# Substitutions in a minibinder against a LytTR domain

The surface this binder covers is a largely hydrophobic patch where a helix of the target lies beside a strand, with lysines and arginines around its edges. The target is a LytTR family DNA-binding domain-containing protein from Agathobacter sp., and the binder is an 88-residue helical minibinder.

Target sequence: MPYNDIMYIEKNGHDVILHTTSNVFVERISLNEISKRLPVFFIRAHKSYIVNINKVLSLRINELFLPNNVTIPVSRSYLTNIKKKLLEIAR

Starting binder sequence: MSLEEKIKAYLDKKIKTLKERFEEVKKAGSKKKSKEHMKAIEKFENFAFPLFMKAVKEKEVKIAEIVYDALNQANDIYNKTAKLFAAQ

The binder's second helix crosses target L59, I61, L79 and L86, while its third meets target R76, K83, L87 and R91. All structures and binding effects here are computed, not measured. Each design is compared with the baseline, the best design up to that point.

## F52L and Y78Q

Binder F52 rests against target K83, L86 and L87, and binder Y78 against target R76. In our computational screen, F52L with Y78Q is predicted to strengthen binding, and this becomes the baseline. L52 keeps target K83 and L86, Q78 only grazes R76, and binder M53 gains target I53. The smaller leucine may let the helix settle differently, though this pair alone cannot assign credit.

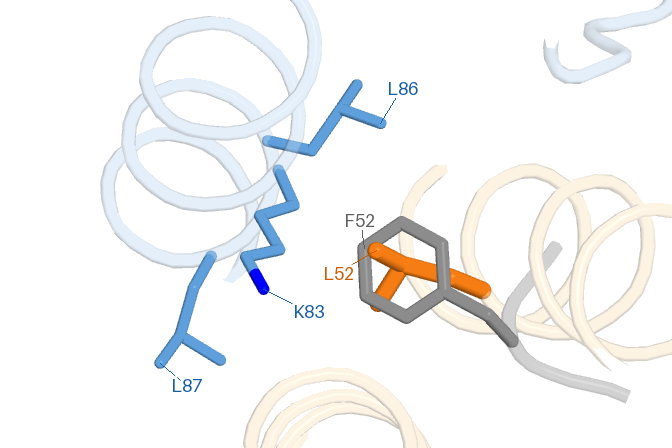
F52L beside target K83, L86 and L87, with the old side chain gray, the new one orange and target residues blue. The close-ups each come from a single predicted structure, whose polar contacts are dashed; the description keeps to bonds found in a majority of the models.

## L52F

Binder L52, touching target K83 and L86, reverts to phenylalanine. L52F is expected to lower affinity, so leucine stays. The ring regains target L87, but binder M53 loses target I53 and V56, and binder N46 loses its packing against target I61. This isolates a benefit of leucine, probably that it lets its neighbours fit better.

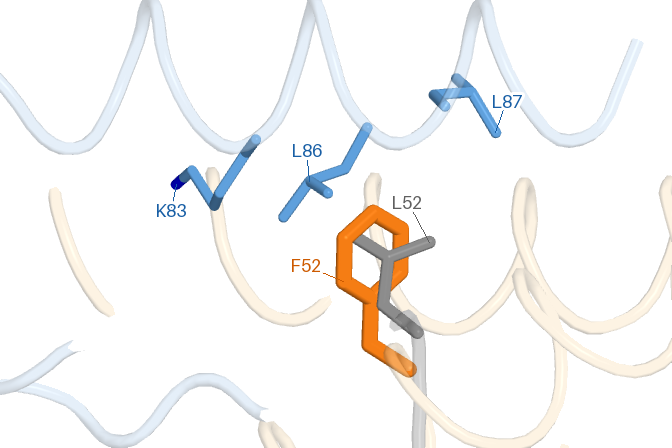
L52F with target K83, L86 and L87.

## F49Q and L52F

The same reversion now accompanies F49Q, which replaces a ring lying among target L59, I61, L79 and K83. The model says the pair weakens the interface, and the baseline stands. F52 again reaches target L87, while Q49 retains only L59. A polar amide probably suits this greasy patch poorly, although L52F alone could explain the decline.

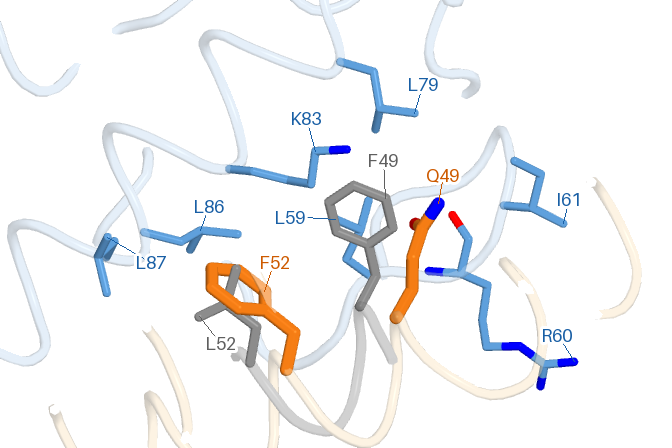
F49Q and L52F among target L59, I61, L79, K83, L86 and L87.

## P50S and K57R

Binder P50 brushes target S58 and L59, and binder K57 hydrogen-bonds to the backbone of target V56. P50S with K57R is predicted to leave binding about the same, and neither is kept. S50 stays marginal; R57 adds a bond to the backbone of target I53, while binder L52 loses target K83. These small changes may cancel.

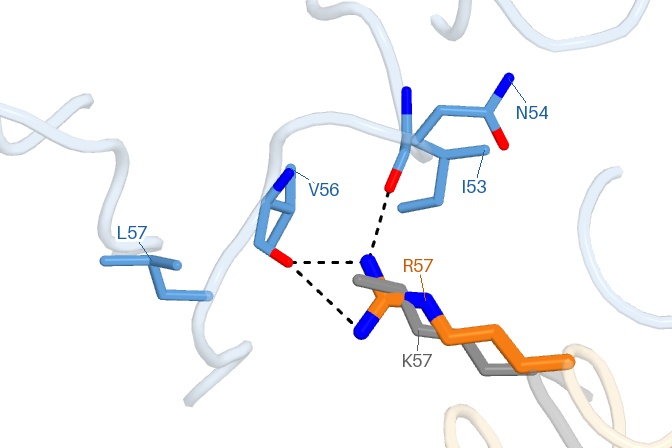
K57R near target I53, N54, V56 and L57.

## F49L and Q78Y

Binder F49 sits against target L59, I61, L79 and K83, while Q78 hardly reaches target R76. F49L with Q78Y is expected to raise affinity, and both carry forward. L49 keeps the ring's partners and adds target R60. The restored Y78 lies against target R76, which also gains a hydrogen bond from binder N75. Leucine may fit the patch better and tyrosine may steady the arginine, but their contributions cannot be separated.

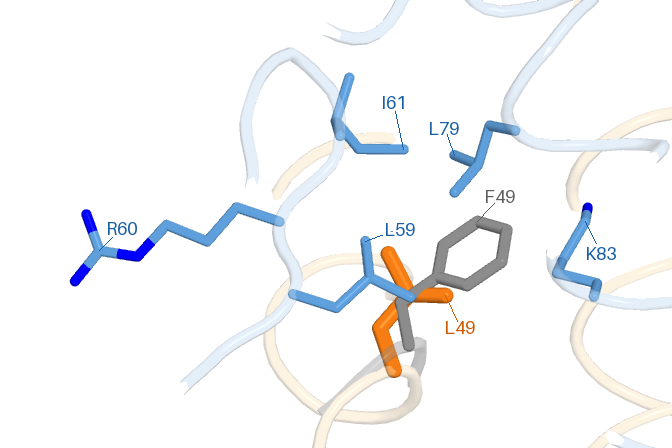
F49L among target L59, R60, I61, L79 and K83.

## P50V and L71Q

Binder P50 skims target L59, and binder L71 leans on target K83. According to the model, P50V with L71Q leaves the interface about as strong, so the baseline holds. V50 remains peripheral. Q71 keeps the packing and hydrogen-bonds to K83, but binder L52 loses target L86. New polar contacts may only offset such losses, especially where water competes for them.

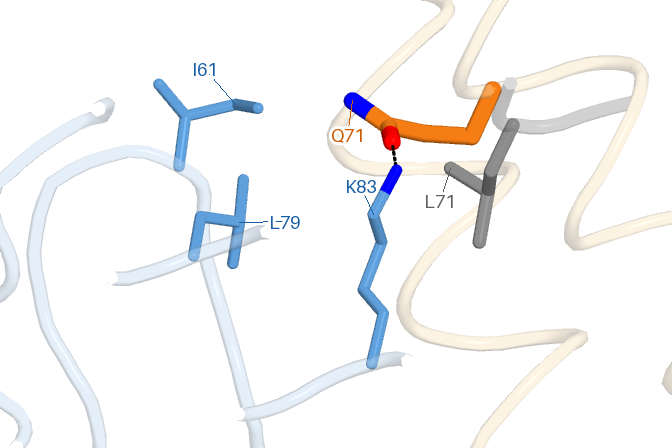
L71Q with target I61, L79 and K83.

## L49W and V56I

Binder L49 contacts target L59, R60, I61, L79 and K83; binder V56 contacts target L86, I89 and A90. In our screen, L49W with V56I is predicted to weaken binding greatly, and both are dropped. W49 reaches target I82 but loses R60, I56 loses target I89, and binder L52 loses both its partners. The bulky indole may prop the helix away, though V56I could contribute.

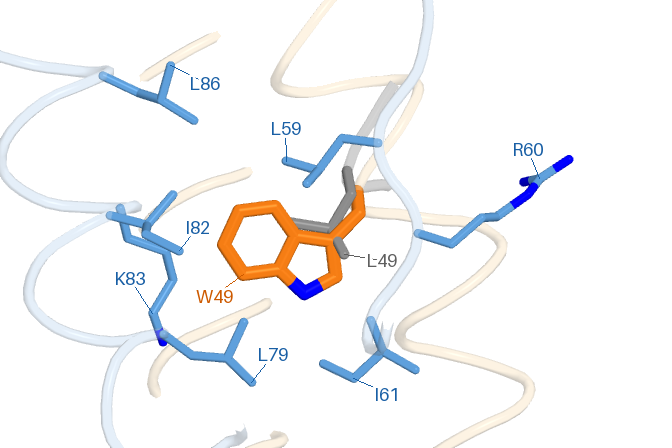
L49W among target L59, I61, L79, I82 and K83.

## V56Y

Binder V56, against target L86, I89 and A90, now changes alone. V56Y is expected to raise affinity and joins the baseline. Tyrosine keeps target L86 and I89, trades A90 for I53, and hydrogen-bonds to N54. Its ring and hydroxyl probably let it bridge two target helices, outweighing a lost bond from binder K59 to the backbone of target I89.

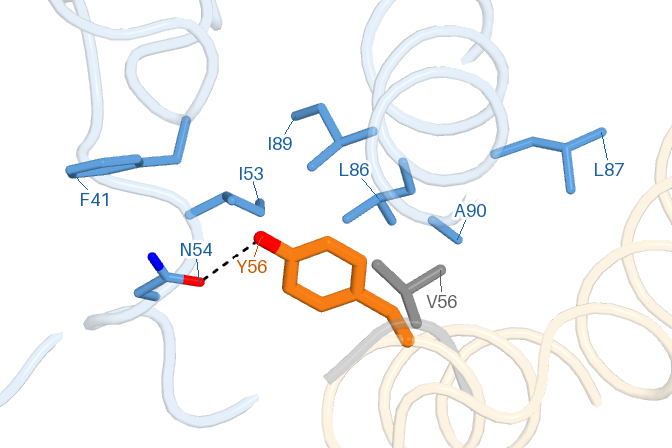
V56Y among target I53, N54, L86, I89 and A90.

## L52E and Y56Q

Binder L52 covers target K83 and L86, while Y56 spans target I53, N54, L86 and I89. The model says L52E with Y56Q weakens the interface severely, so neither is kept. The binder cannot be placed reliably, leaving its new contacts unknown. Putting a charge and an amide over a hydrophobic surface is the likely cost.

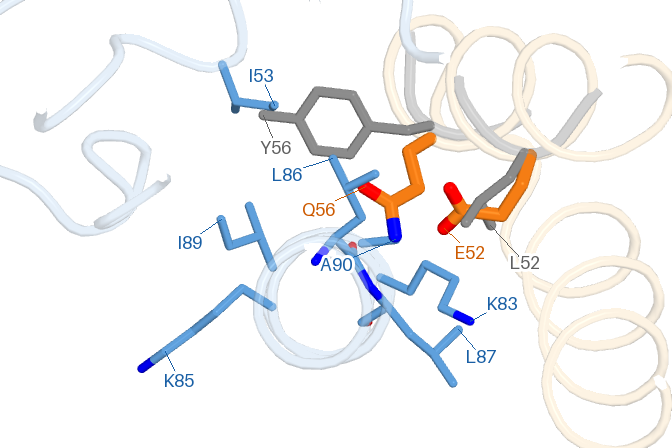
Y56Q and L52E laid onto the earlier design's pose, near target I53, K83, L86 and I89.

## E65V and Y78F

Binder E65 touches target L87 and forms a salt bridge with R91; binder Y78 lies along target R76. E65V with Y78F is predicted to leave binding essentially unchanged, and the baseline stays. V65 still meets L87 and F78 still meets R76, suggesting that the salt bridge and the tyrosine hydroxyl are dispensable when packing remains.

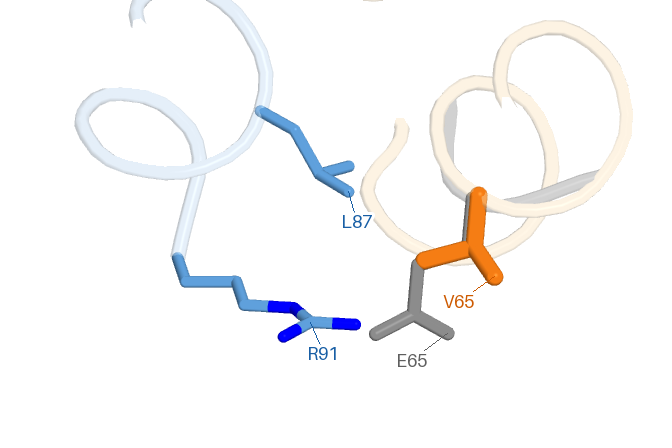
E65V with target L87 and R91.

## E42D and A64E

Binder E42 rests on target I61, and binder A64 just reaches target L87. E42D with A64E is expected to lower affinity sharply, and the pair is discarded. No dependable bound arrangement emerges, so contacts cannot explain the result. A larger, charged residue near L87 may be disruptive, but shortening E42 could also matter.

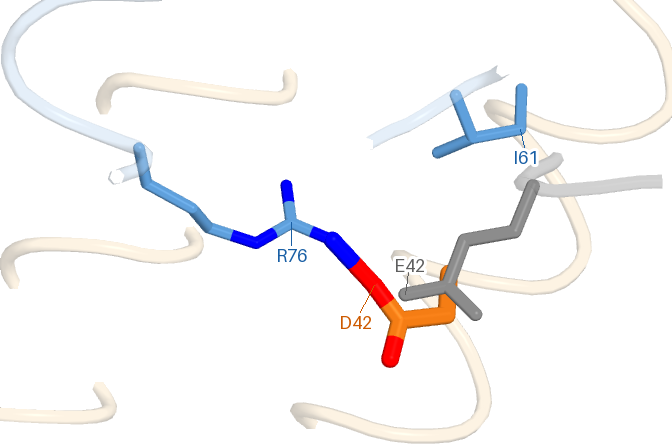
E42D near target I61 and R76.

## L52M

Binder L52, on target K83 and L86, becomes methionine. The model says L52M leaves interface strength roughly intact, and leucine is retained. M52 keeps K83 but loses L86, while binder V61 gains target A90. A flexible hydrophobic chain seems an adequate stand-in here.

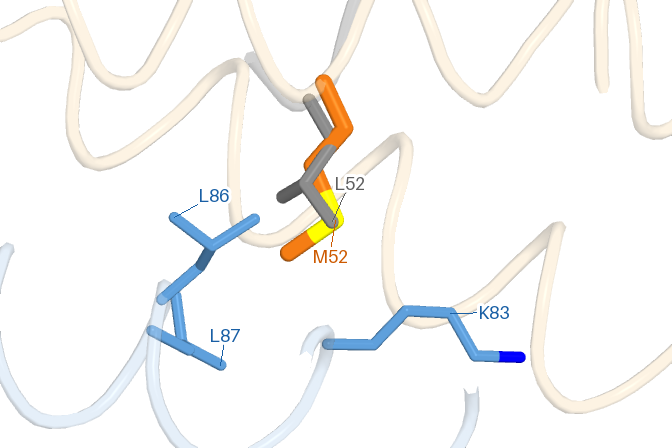
L52M beside target K83, L86 and L87.

## L71Y

Binder L71, which lies against target K83, becomes tyrosine. In our screen, L71Y is predicted to weaken binding greatly, and it is not adopted. The predicted complex is too uncertain to show new contacts. Since glutamine is tolerated here alongside P50V, the rigid ring's bulk is a likelier problem than its polar hydroxyl.

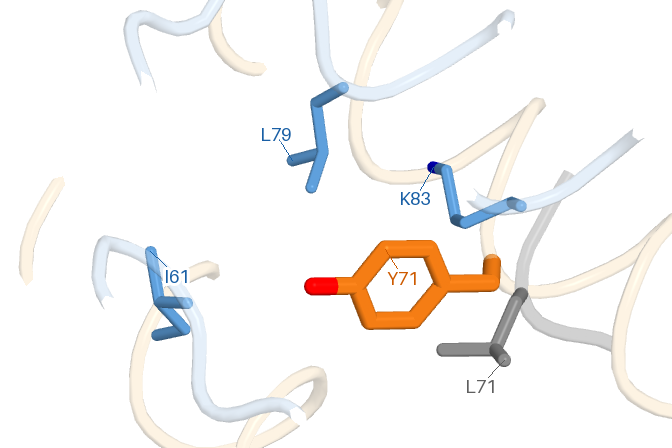
L71Y with target I61, L79 and K83.

## V61E and N75Y

Binder V61 lightly touches target A90 and R91, and binder N75 hydrogen-bonds to target R76. V61E with N75Y is expected to lower affinity steeply, leaving the baseline in place. There is no trustworthy pose to inspect. Tyrosine might crowd R76, or glutamate might unsettle the start of the binder's third helix; the cause is unresolved.

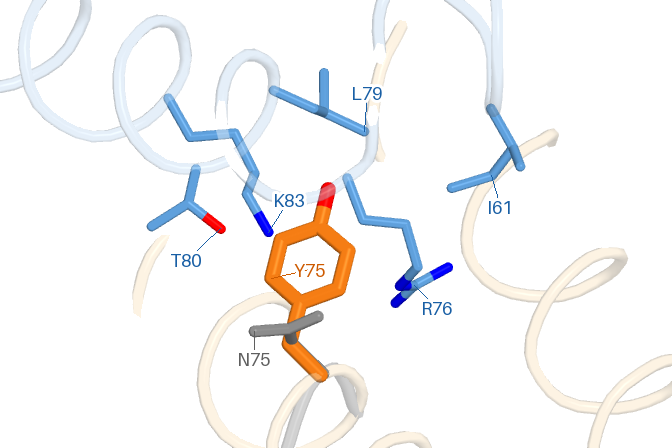
N75Y laid onto the earlier design's pose, near target I61, R76, L79 and T80.

## K57R and E65D

Binder K57 bonds to the backbone of target V56, while E65 meets target L87 and R91. The model says K57R with E65D leaves the interface about as strong, and neither carries forward. R57 adds a bond to the backbone of target L57, and D65 preserves both packing and salt bridge. Keeping the same charges probably lets both positions do much the same work.

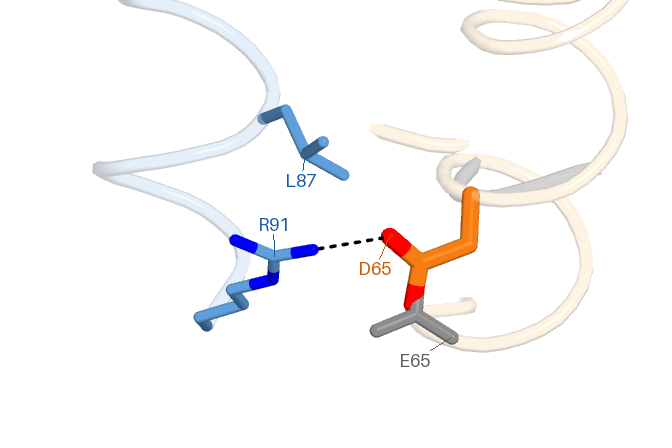
E65D with target L87 and R91.

## E42V and E65Q

Binder E42 touches target I61, and E65 touches target L87 while pairing with R91. E42V with E65Q is predicted to make little difference to binding, so the baseline remains. V42 still covers I61; Q65 keeps L87 and hydrogen-bonds to R91. Neither position appears to need a negative charge.

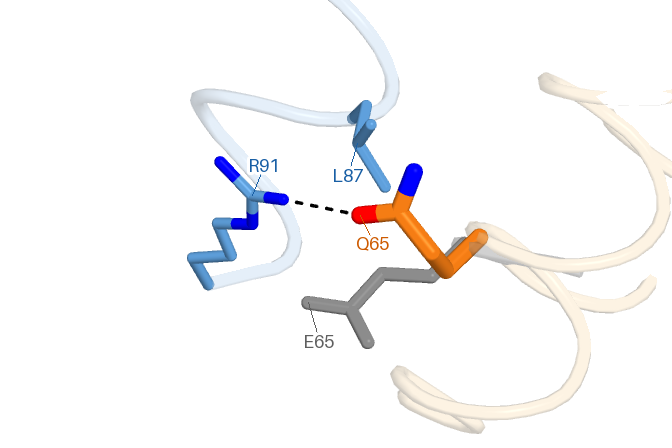
E65Q with target L87 and R91.

## E45D and L49I

Binder E45 contacts target I61 and forms a salt bridge with R76; binder L49 nestles among target L59, R60, I61, L79 and K83. E45D with L49I is expected to lower affinity greatly, and both are dropped. D45 keeps its partners, but I49 loses target R60 and K83. Isoleucine branches closer to the backbone and may fill the site poorly, although the shorter aspartate could also strain the fit.

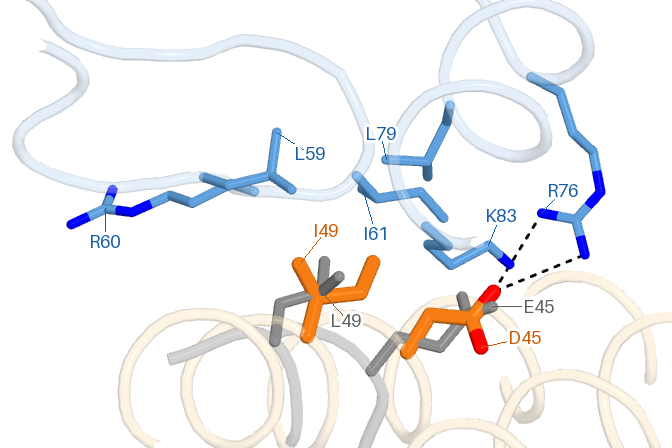
L49I and E45D among target L59, R60, I61, R76, L79 and K83.

## Y56K

Binder Y56, packed against target I53, L86 and I89 and bonded to N54, becomes lysine. The model says Y56K weakens the interface drastically, so tyrosine stays. No reliable placement is found. Lysine probably cannot replace the ring's broad packing, and it brings a charge to a mostly nonpolar site.

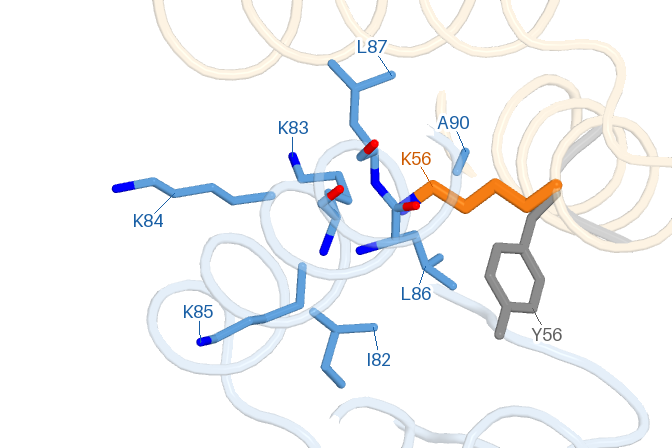
Y56K laid onto the earlier design's pose, near target K83, L86, L87 and A90.

## The resulting binder

The best design overall is the baseline established by V56Y. It differs from the start by F49L, F52L and V56Y, with Y78 restored. It is predicted to bind far better than the starting design, and its interface is modelled with confidence.

Final binder sequence: MSLEEKIKAYLDKKIKTLKERFEEVKKAGSKKKSKEHMKAIEKFENFALPLLMKAYKEKEVKIAEIVYDALNQANDIYNKTAKLFAAQ

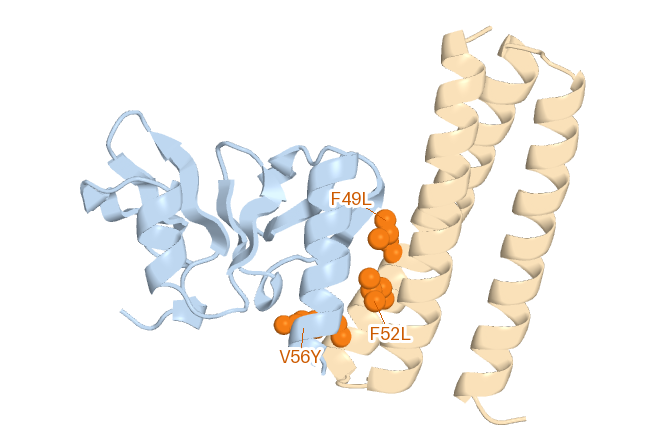
The whole final complex, with the target pale blue, the binder pale orange and side chains that differ from the start as orange spheres.

## What this target wants from a binder

The predictions favor a closely fitted hydrophobic strip at binder positions 49, 52, 53 and 56. Leucine suits position 49, over target L59, I61 and L79, although every comparison there includes a second substitution. Position 52 prefers leucine or methionine to phenylalanine. Position 56 favors tyrosine, which reaches target I53, L86 and I89 and bonds to N54. Binder M53 and Y68 supply further packing but are never varied.

Around this strip, binder E45, N75 and Y78 surround target R76, L71 rests on target K83, and N46 and K57 bond to the target's backbone. Binder positions 42, 50 and 65 tolerate some variety, and extra hydrogen bonds from positions 57 or 71 bring no clear predicted gain.

The predictions argue directly against lysine at binder position 56 and tyrosine at 71. Paired substitutions also suggest caution with glutamine, tryptophan or isoleucine at 49, glutamate at 52, 61 or 64, aspartate at 42 or 45, glutamine at 56 and tyrosine at 75. Overall, they favor medium-sized aliphatic side chains in the middle of the patch and an aromatic ring with a hydrogen-bonding tip at its end.